Biochemist: The target is the SecDF P1 head subdomain domain-containing protein from Burkholderiales.

Target sequence: MIGLIAGFALTCSVAAHAETVRIPVQSAAVAHDDVTNQDFVDVKLTPEGQRNLAAFTRDRVGKMIHIRADDVMLTSPTVMSPIEGGALRLSPGVDGFGGMSAQQIAQRLSTGSTINVSDDK

Starting minibinder: SEEEVREIIENLRKMGFRFLKRKVSKKGTVFLFFKSKDGKYYYYFKTPEGDAIAFFGHNAKAAVEQ

Backbone model:
Amino acid sequence: MIGLIAGFALTCSVAAHAETVRIPVQSAAVAHDDVTNQDFVDVKLTPEGQRNLAAFTRDRVGKMIHIRADDVMLTSPTVMSPIEGGALRLSPGVDGFGGMSAQQIAQRLSTGSTINVSDDK
Amino acid sequence: SEEEVREIIENLRKMGFRFLKRKVSKKGTVFLFFKSKDGKYYYYFKTPEGDAIAFFGHNAKAAVEQ
């Protein structure tokens, strides 16, 4: 009986698999919505941001994504259709936007910052 | 468009979401409200600029019942 143990280099790093895309922002503003009685944040994307978000969402219909500014998770929507336009409206969660108000987020983003979108927590 | 809205409703029905109603905001945002199989309320919205916006799994019930 041959009992040779071949050493395998198990590269299981792919199990930590999160994909993240950087979405450059042109501006952001608060938008009050009368149907939901909530304050949204309307984000205008740069052309690069528009391309990146469209590519990221095109094959993620039905999946939850996580939207962050400066490592603060703002909201975690489920993609129901690709987001291919030059705008993104952020809907608040139970605790607002990571504990911040819509106005605080719009001020943070109105300086031309970047949001990060991922498919993992 | 009405065809896009119909497609969204049908796709979500196939995923187990039951369509409840449509509302349109004063600024023209279309909201579609759904109930999942486990009884939670969701909304989908699309702005007049034509952008499709992601479906949210929180707290749509109050908005539906207004």
């Amino acid at each position: 009986m041959i009992g040779l143990i071949a050493g395998f280099a198990l590269t299981c790093s792919v199990a930590a698999h999160a994909e993240t895309v950087r979405i450059p922002v042109q501006s952001a503003a608060v938008a009050h919505d009368d149907v939901t009685n909530q304050d949204f944040v309307d984000v205008k994307l740069t052309p690069e941001g528009q391309r990146n978000l469209a590519a990221f969402t095109r094959d993620r219909v039905g999946k939850m994504i996580h939207i962050r500014a400066d490592d603060v998770m703002l909201t975690s929507p489920t993609v129901m259709s690709p987001i291919e336009g030059g705008a993104l409206r952020l809907s608040p969660g139970v605790d607002g936007f990571g504990g911040m108000s819509a106005q605080q987020i719009a001020q943070r983003l109105s300086t031309g910052s970047t949001i990060n979108v991922s498919d993992d927590k | 468009s009405e065809e896009e809205v119909r497609e969204i409703i049908e796709n979500l029905r196939k995923m187990g979401f039951r369509f409840l109603k449509r509302k349109v905001s004063k600024k023209g945002t279309v909201f579609l409200f759904f109930k999942s199989k486990d009884g939670k309320y969701y909304y989908y919205f699309k702005t007049p600029e034509g952008d499709a916006i992601a479906f949210f799994g929180h707290n749509a019930k109050a908005a539906v019942e207004q």

Structural biologist: All structures and outcomes here are computed, not measured, so real binding may differ.

Biochemist: What happens with Phe45Leu + Phe56Glu in the binder?

Structural biologist: Phe45, on the third strand, touches target Arg89, while Phe56, on the fourth, lies against target Pro77 and Ser91. The mutant scores about level with the start, which remains the parent sequence. Leu45 adds target Phe40, Glu56 has no lasting contact, and binder Ile53 settles against target Pro77, Ile83 and Leu88. Gains and losses may cancel.

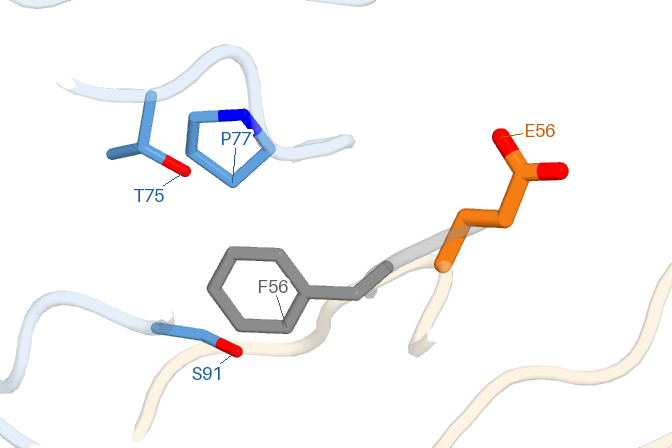
Phe56Glu is shown with the old side chain in gray, the new in orange, and target Thr75, Pro77 and Ser91 in blue. Each close-up shows one of several predicted models, with close polar atoms joined by dashes; the text follows the consensus of the predictions, so the two can differ.

Biochemist: And Phe31Lys?

Structural biologist: Phe31, on the binder's second strand, rests on target Asp33, Val35, Thr36 and Phe40. Lysine scores below the parent sequence. The binder cannot be placed reliably, but a flexible, charged chain is probably a poor substitute for a broad ring on this partly nonpolar patch.

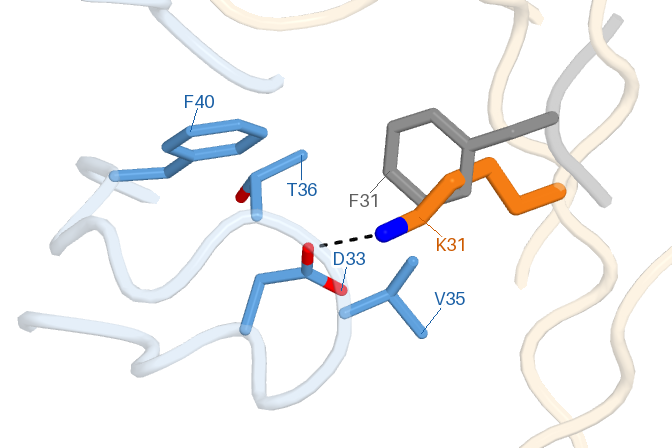
Phe31Lys is shown with target Asp33, Val35, Thr36 and Phe40.

Biochemist: How about Leu12Phe + Ile53Phe + Phe56Glu?

Structural biologist: Leu12, in the first helix, touches target Met80. On the fourth strand, Ile53 has no stable partner, and Phe56 meets target Pro77 and Ser91. This mutant scores above the start and becomes the parent sequence. The binder shifts: Phe12 keeps Met80, Glu56 reaches target Val94, and Phe53 nestles among target Pro77, Val79, Ile83 and Leu88. Filling that hydrophobic patch is a plausible reason, though the swaps are not separated.

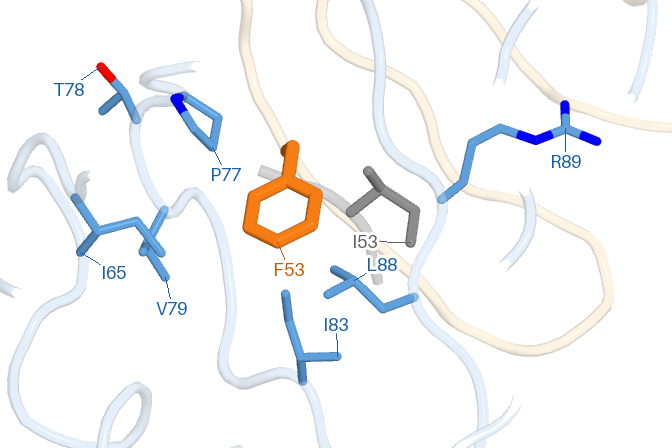
Ile53Phe is shown with target Ile65, Pro77, Val79, Ile83 and Leu88.

Biochemist: What does Phe31Leu do on that background?

Structural biologist: Phe31 still covers target Asp33, Val35, Thr36 and Phe40. The swap scores below the parent sequence. Leucine holds only Val35, and binder Thr47 and Asp51 let go of target Arg89. Hydrophobicity alone seems insufficient without the ring's reach.

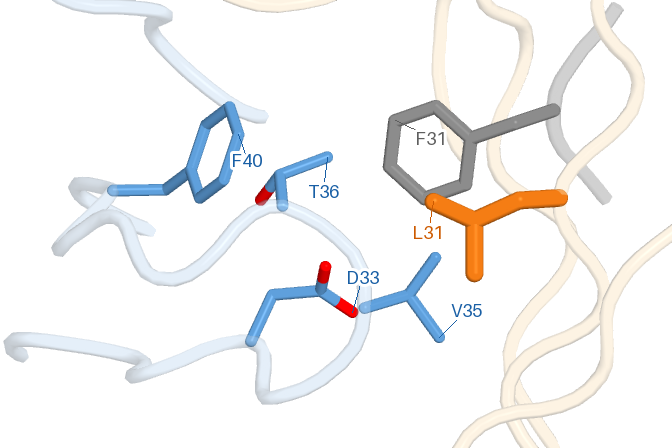
Phe31Leu appears beside target Asp33, Val35, Thr36 and Phe40.

Biochemist: What about Phe12Asp + Lys26Glu + Phe53Tyr?

Structural biologist: Phe12 touches target Met80, loop residue Lys26 makes a backbone hydrogen bond to target Asp34, and Phe53 occupies the hydrophobic patch. Together the swaps score far below the parent sequence, and no dependable pose emerges. A charge beside Met80, repulsion from Asp34 and a hydroxyl among nonpolar side chains could each contribute.

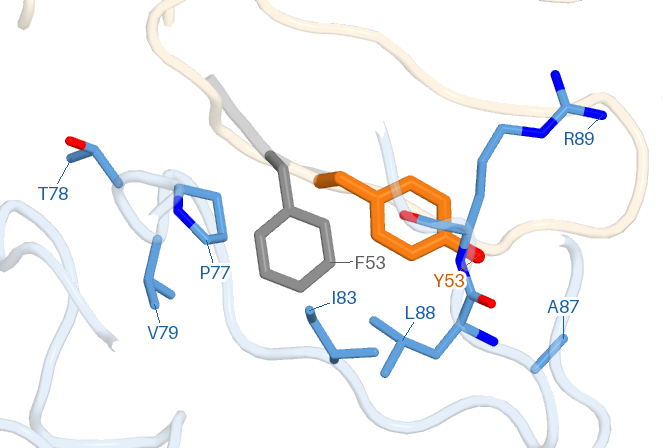
Phe53Tyr, with the mutant overlaid on the parent's pose, is shown with target Pro77, Val79, Ile83 and Leu88.

Biochemist: And Ala54Asp?

Structural biologist: Ala54, on the fourth strand, pairs backbone to backbone with target Thr78 and touches target Met80. The mutant roughly ties with the parent sequence and is not kept. Asp54 loses Met80 but still hydrogen-bonds to the Thr78 backbone, which may explain the tolerance.

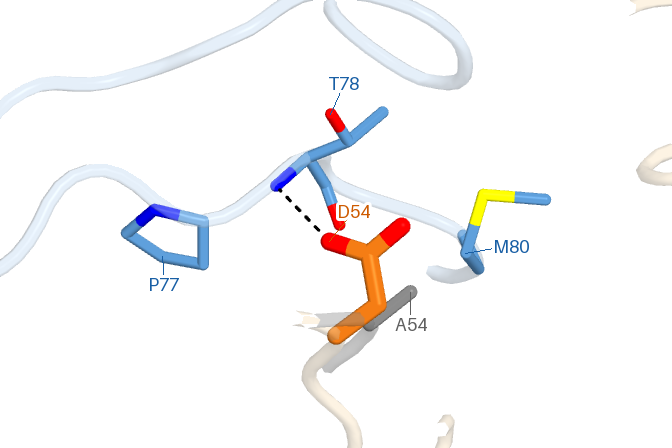
Ala54Asp is drawn with target Pro77, Thr78 and Met80.

Biochemist: How does Phe31Asn fare?

Structural biologist: It replaces the ring spanning target Asp33, Val35, Thr36 and Phe40, and it scores below the parent sequence. Like leucine, asparagine retains only Val35. Binder Tyr43 also loses its hydrogen bond to target Gln38. A small polar side chain apparently covers too little of this surface.

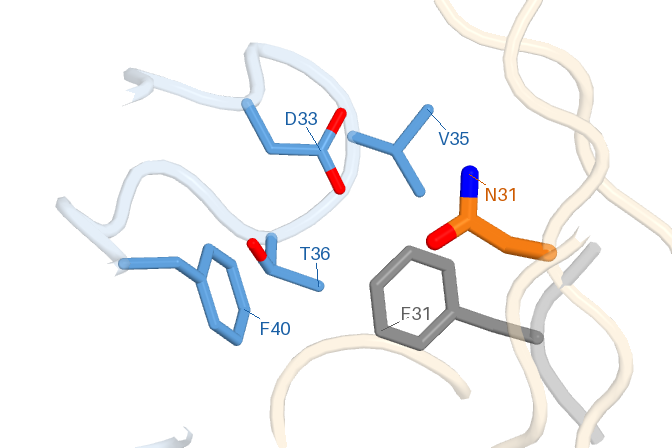
Phe31Asn is shown near target Asp33, Val35, Thr36 and Phe40.

Biochemist: And Phe31Tyr + Asn59Asp?

Structural biologist: Phe31 has those same partners, while loop residue Asn59 hydrogen-bonds to target Gln38 and the backbone of target Thr36. The pair scores below the parent sequence. Tyr31 preserves the ring's contacts and adds hydrogen bonds to target Asp33 and Arg89, but Asp59 merely touches Gln38. Aspartate lacks the amide's hydrogen-bond donor, and the tyrosine hydroxyl may pay for shedding water, so either swap could be responsible.

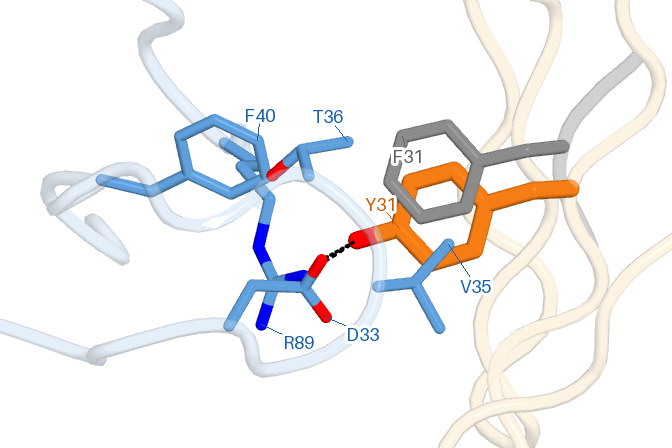
Phe31Tyr appears with target Asp33, Val35, Thr36, Phe40 and Arg89.

Biochemist: What comes of Phe45Leu + Phe53Leu?

Structural biologist: Here Phe45 lies against target Arg89 and Ser91, and Phe53 against target Pro77, Val79, Ile83 and Leu88. The mutant scores below the parent sequence. Leu45 trades Ser91 for target Phe40, and Leu53 no longer reaches Leu88. An underfilled patch is a reasonable suspect, although position 45 may share the cost.

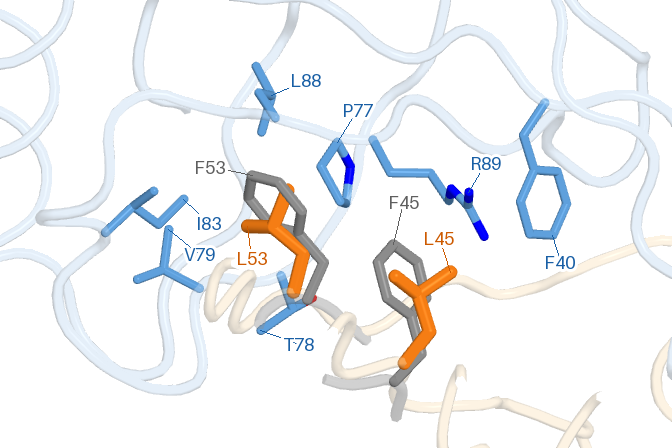
Phe45Leu + Phe53Leu is shown with target Phe40, Pro77, Val79, Ile83, Leu88 and Arg89.

Biochemist: How about Val24Phe + His58Phe?

Structural biologist: Val24, on the first strand, only grazes target Val35, and loop residue His58 brushes target Gln38, Gly93 and Val94. With both swaps, the binder scores below the parent sequence. Phe24 remains peripheral and Phe58 leans on Val94, while binder Glu56 loses Val94 and binder Asp51 loses contacts with target Leu88 and Arg89. The added bulk seems to disturb more than it supplies.

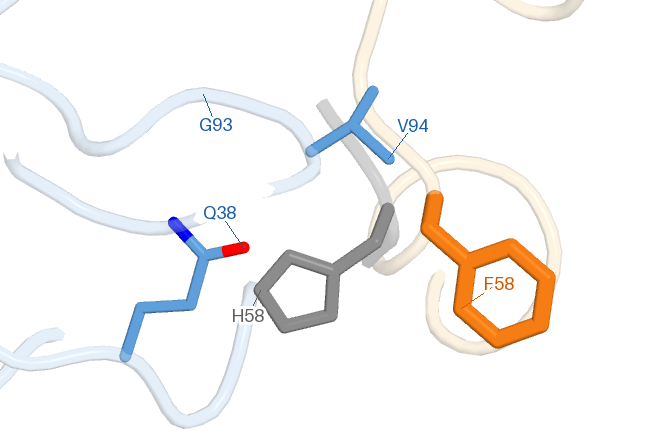
His58Phe is drawn beside target Gln38, Gly93 and Val94.

Biochemist: And Tyr43Leu?

Structural biologist: Tyr43, on the third strand, touches target Thr36 and hydrogen-bonds to target Gln38 and Ser91. Leucine here scores below the parent sequence. It makes no persistent contact, presumably because it is shorter and has no hydroxyl for those polar partners.

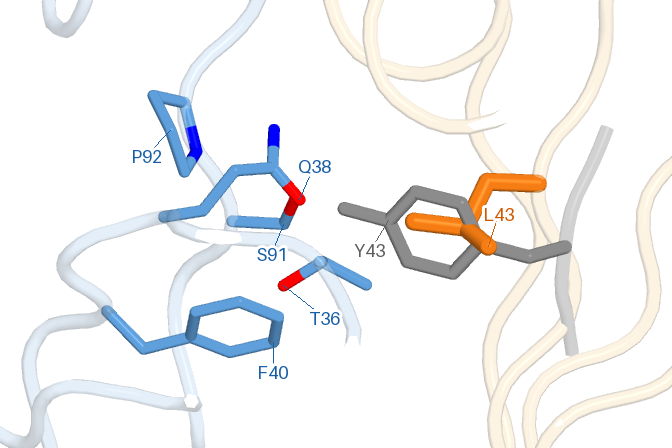
Tyr43Leu is shown with target Thr36, Gln38, Phe40 and Ser91.

Biochemist: What does Asp51Val do?

Structural biologist: Asp51, on the fourth strand, touches target Leu88 and hydrogen-bonds to the target backbone at Leu88 and Arg89. The mutant scores above the parent sequence and takes its place. Val51 gives up those bonds and sits against target Ala87 and Leu88. Valine suits strands and nonpolar neighbours, and probably avoids the cost of partly burying a charge.

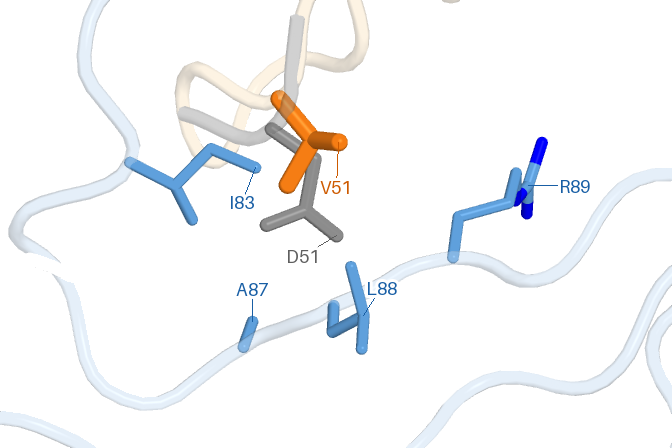
Asp51Val appears with target Ile83, Ala87, Leu88 and Arg89.

Biochemist: And Phe55Glu + Glu56Phe?

Structural biologist: Further along that strand, Phe55 rests on target Pro77, and Glu56 just skims target Val94. Exchanging them scores above the parent sequence, so both swaps carry forward. Glu55 keeps Pro77 and adds packing and a hydrogen bond with target Ser91, whereas Phe56 finds no regular partner. The new bond may help, but the contacts do not reveal what Phe56 contributes.

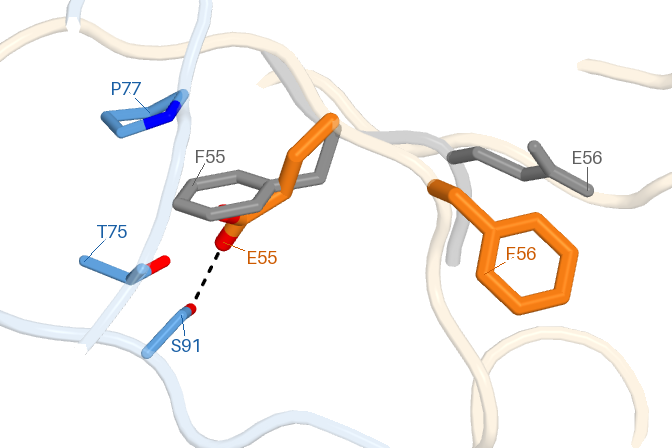
Phe55Glu + Glu56Phe is shown with target Thr75, Pro77 and Ser91.

Biochemist: What about Lys23His + Phe45Tyr + Glu55Leu?

Structural biologist: Lys23, on the first strand, touches target Val35, Phe45 meets target Arg89, and Glu55 engages target Pro77 and Ser91. This combination scores far below the parent sequence, and its placement is uncertain. Leucine cannot make glutamate's side-chain hydrogen bond, but the other swaps may matter as much.

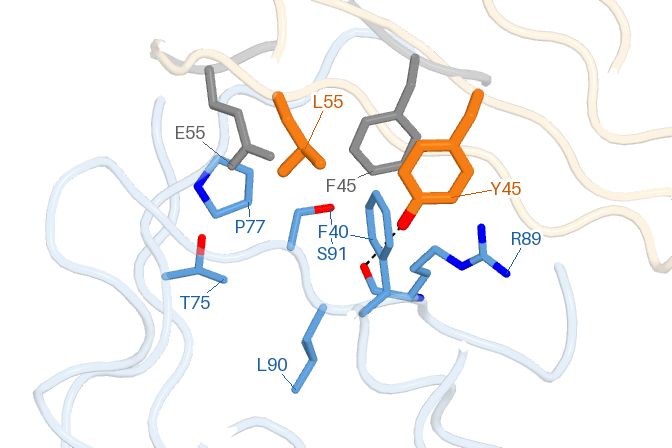
Phe45Tyr + Glu55Leu is drawn with target Phe40, Pro77, Arg89 and Ser91.

Biochemist: How does Lys23Val + Phe33Tyr fare?

Structural biologist: Lys23 and the second strand's Phe33 both press against target Val35. The mutant scores far below the parent sequence. There is no trustworthy pose to interpret, though valine may lack lysine's reach, and a hydroxyl may sit poorly beside Val35.

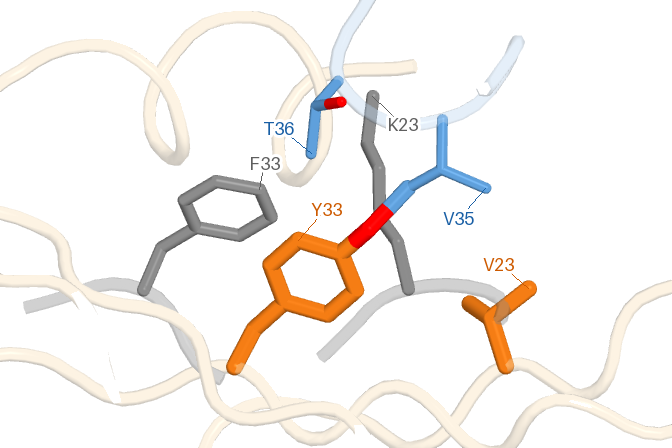
Lys23Val + Phe33Tyr is shown beside target Val35 and Thr36.

Biochemist: And Phe53Tyr alone?

Structural biologist: Phe53 now contacts target Ile65, Pro77, Val79, Ile83 and Leu88. Tyrosine scores below the parent sequence. It keeps Ile83 and Leu88 and hydrogen-bonds to the backbone of target Arg89, but leaves Ile65, Pro77 and Val79. Satisfying the hydroxyl appears to draw the ring away from part of the hydrophobic patch.

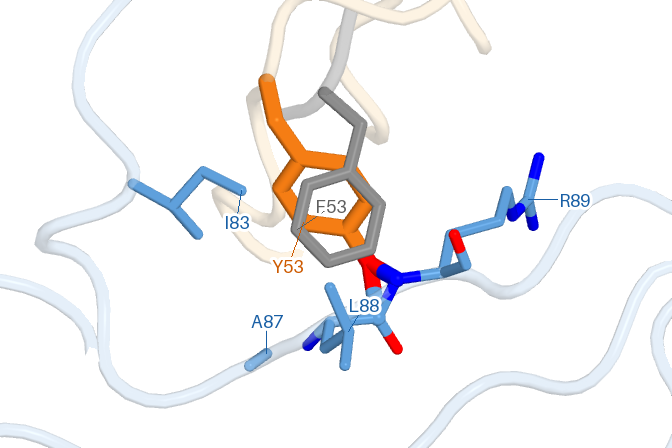
Phe53Tyr, with the parent overlaid on the mutant's pose, is shown with target Ile83, Ala87, Leu88 and Arg89.

Biochemist: What happens with Phe53Ile + Glu55Phe?

Structural biologist: Phe53 fills that same patch, and Glu55 touches target Pro77 and hydrogen-bonds to target Ser91. Restoring these starting residues scores far below the parent sequence. Ile53 reaches only target Pro77 and Ile83, Phe55 packs without the hydrogen bond, and binder Ala52 loses its backbone pairing with target Met80. Poorer filling and looser strand pairing probably combine.

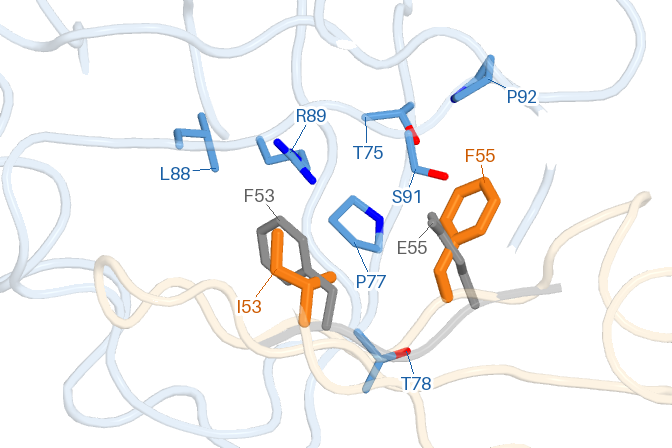
Phe53Ile + Glu55Phe appears with target Pro77, Thr78, Leu88, Arg89 and Ser91.

Biochemist: Which sequence is best overall?

Structural biologist: The one carrying Leu12Phe + Asp51Val + Ile53Phe + Phe55Glu, with position 56 back to phenylalanine. It scores far above the start, and its interface is predicted with confidence.

Final minibinder: SEEEVREIIENFRKMGFRFLKRKVSKKGTVFLFFKSKDGKYYYYFKTPEGVAFAEFGHNAKAAVEQ

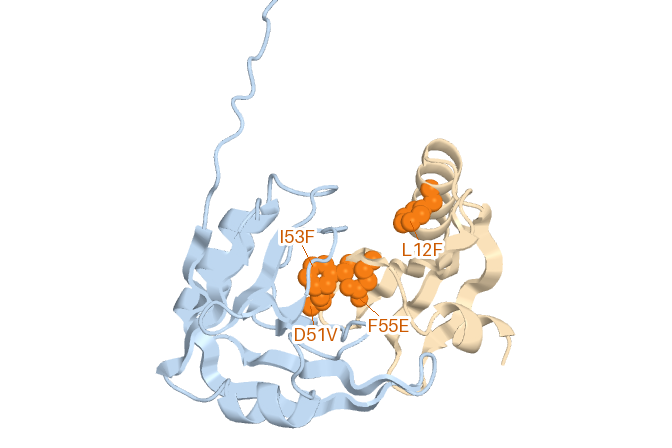
The whole complex shows the target in pale blue, the binder in pale orange, and side chains that differ from the start as orange spheres.

Biochemist: So what does this target want from a binder?

Structural biologist: The predictions favor a strand that pairs with the backbone of target Thr78 and Met80, here through binder Ala54 and Ala52. Between those alanines, phenylalanine at 53 best covers target Ile65, Pro77, Val79, Ile83 and Leu88. Nonpolar valine is preferred to aspartate at binder position 51. Binder Glu55, bonding to target Ser91, and Phe12, against target Met80, also belong to the best design, though neither swap is assessed alone.

Elsewhere, the predictions favor binder Phe31 across target Asp33, Val35, Thr36 and Phe40, and binder Tyr43 with its hydroxyl toward target Gln38 and Ser91. They argue against smaller or charged residues at binder position 31, leucine at 43 and tyrosine at 53. On the less direct evidence of combined swaps, they also favor keeping binder Lys23 and Phe33 against target Val35, and avoiding smaller side chains at 53 or extra bulk at 24 and 58.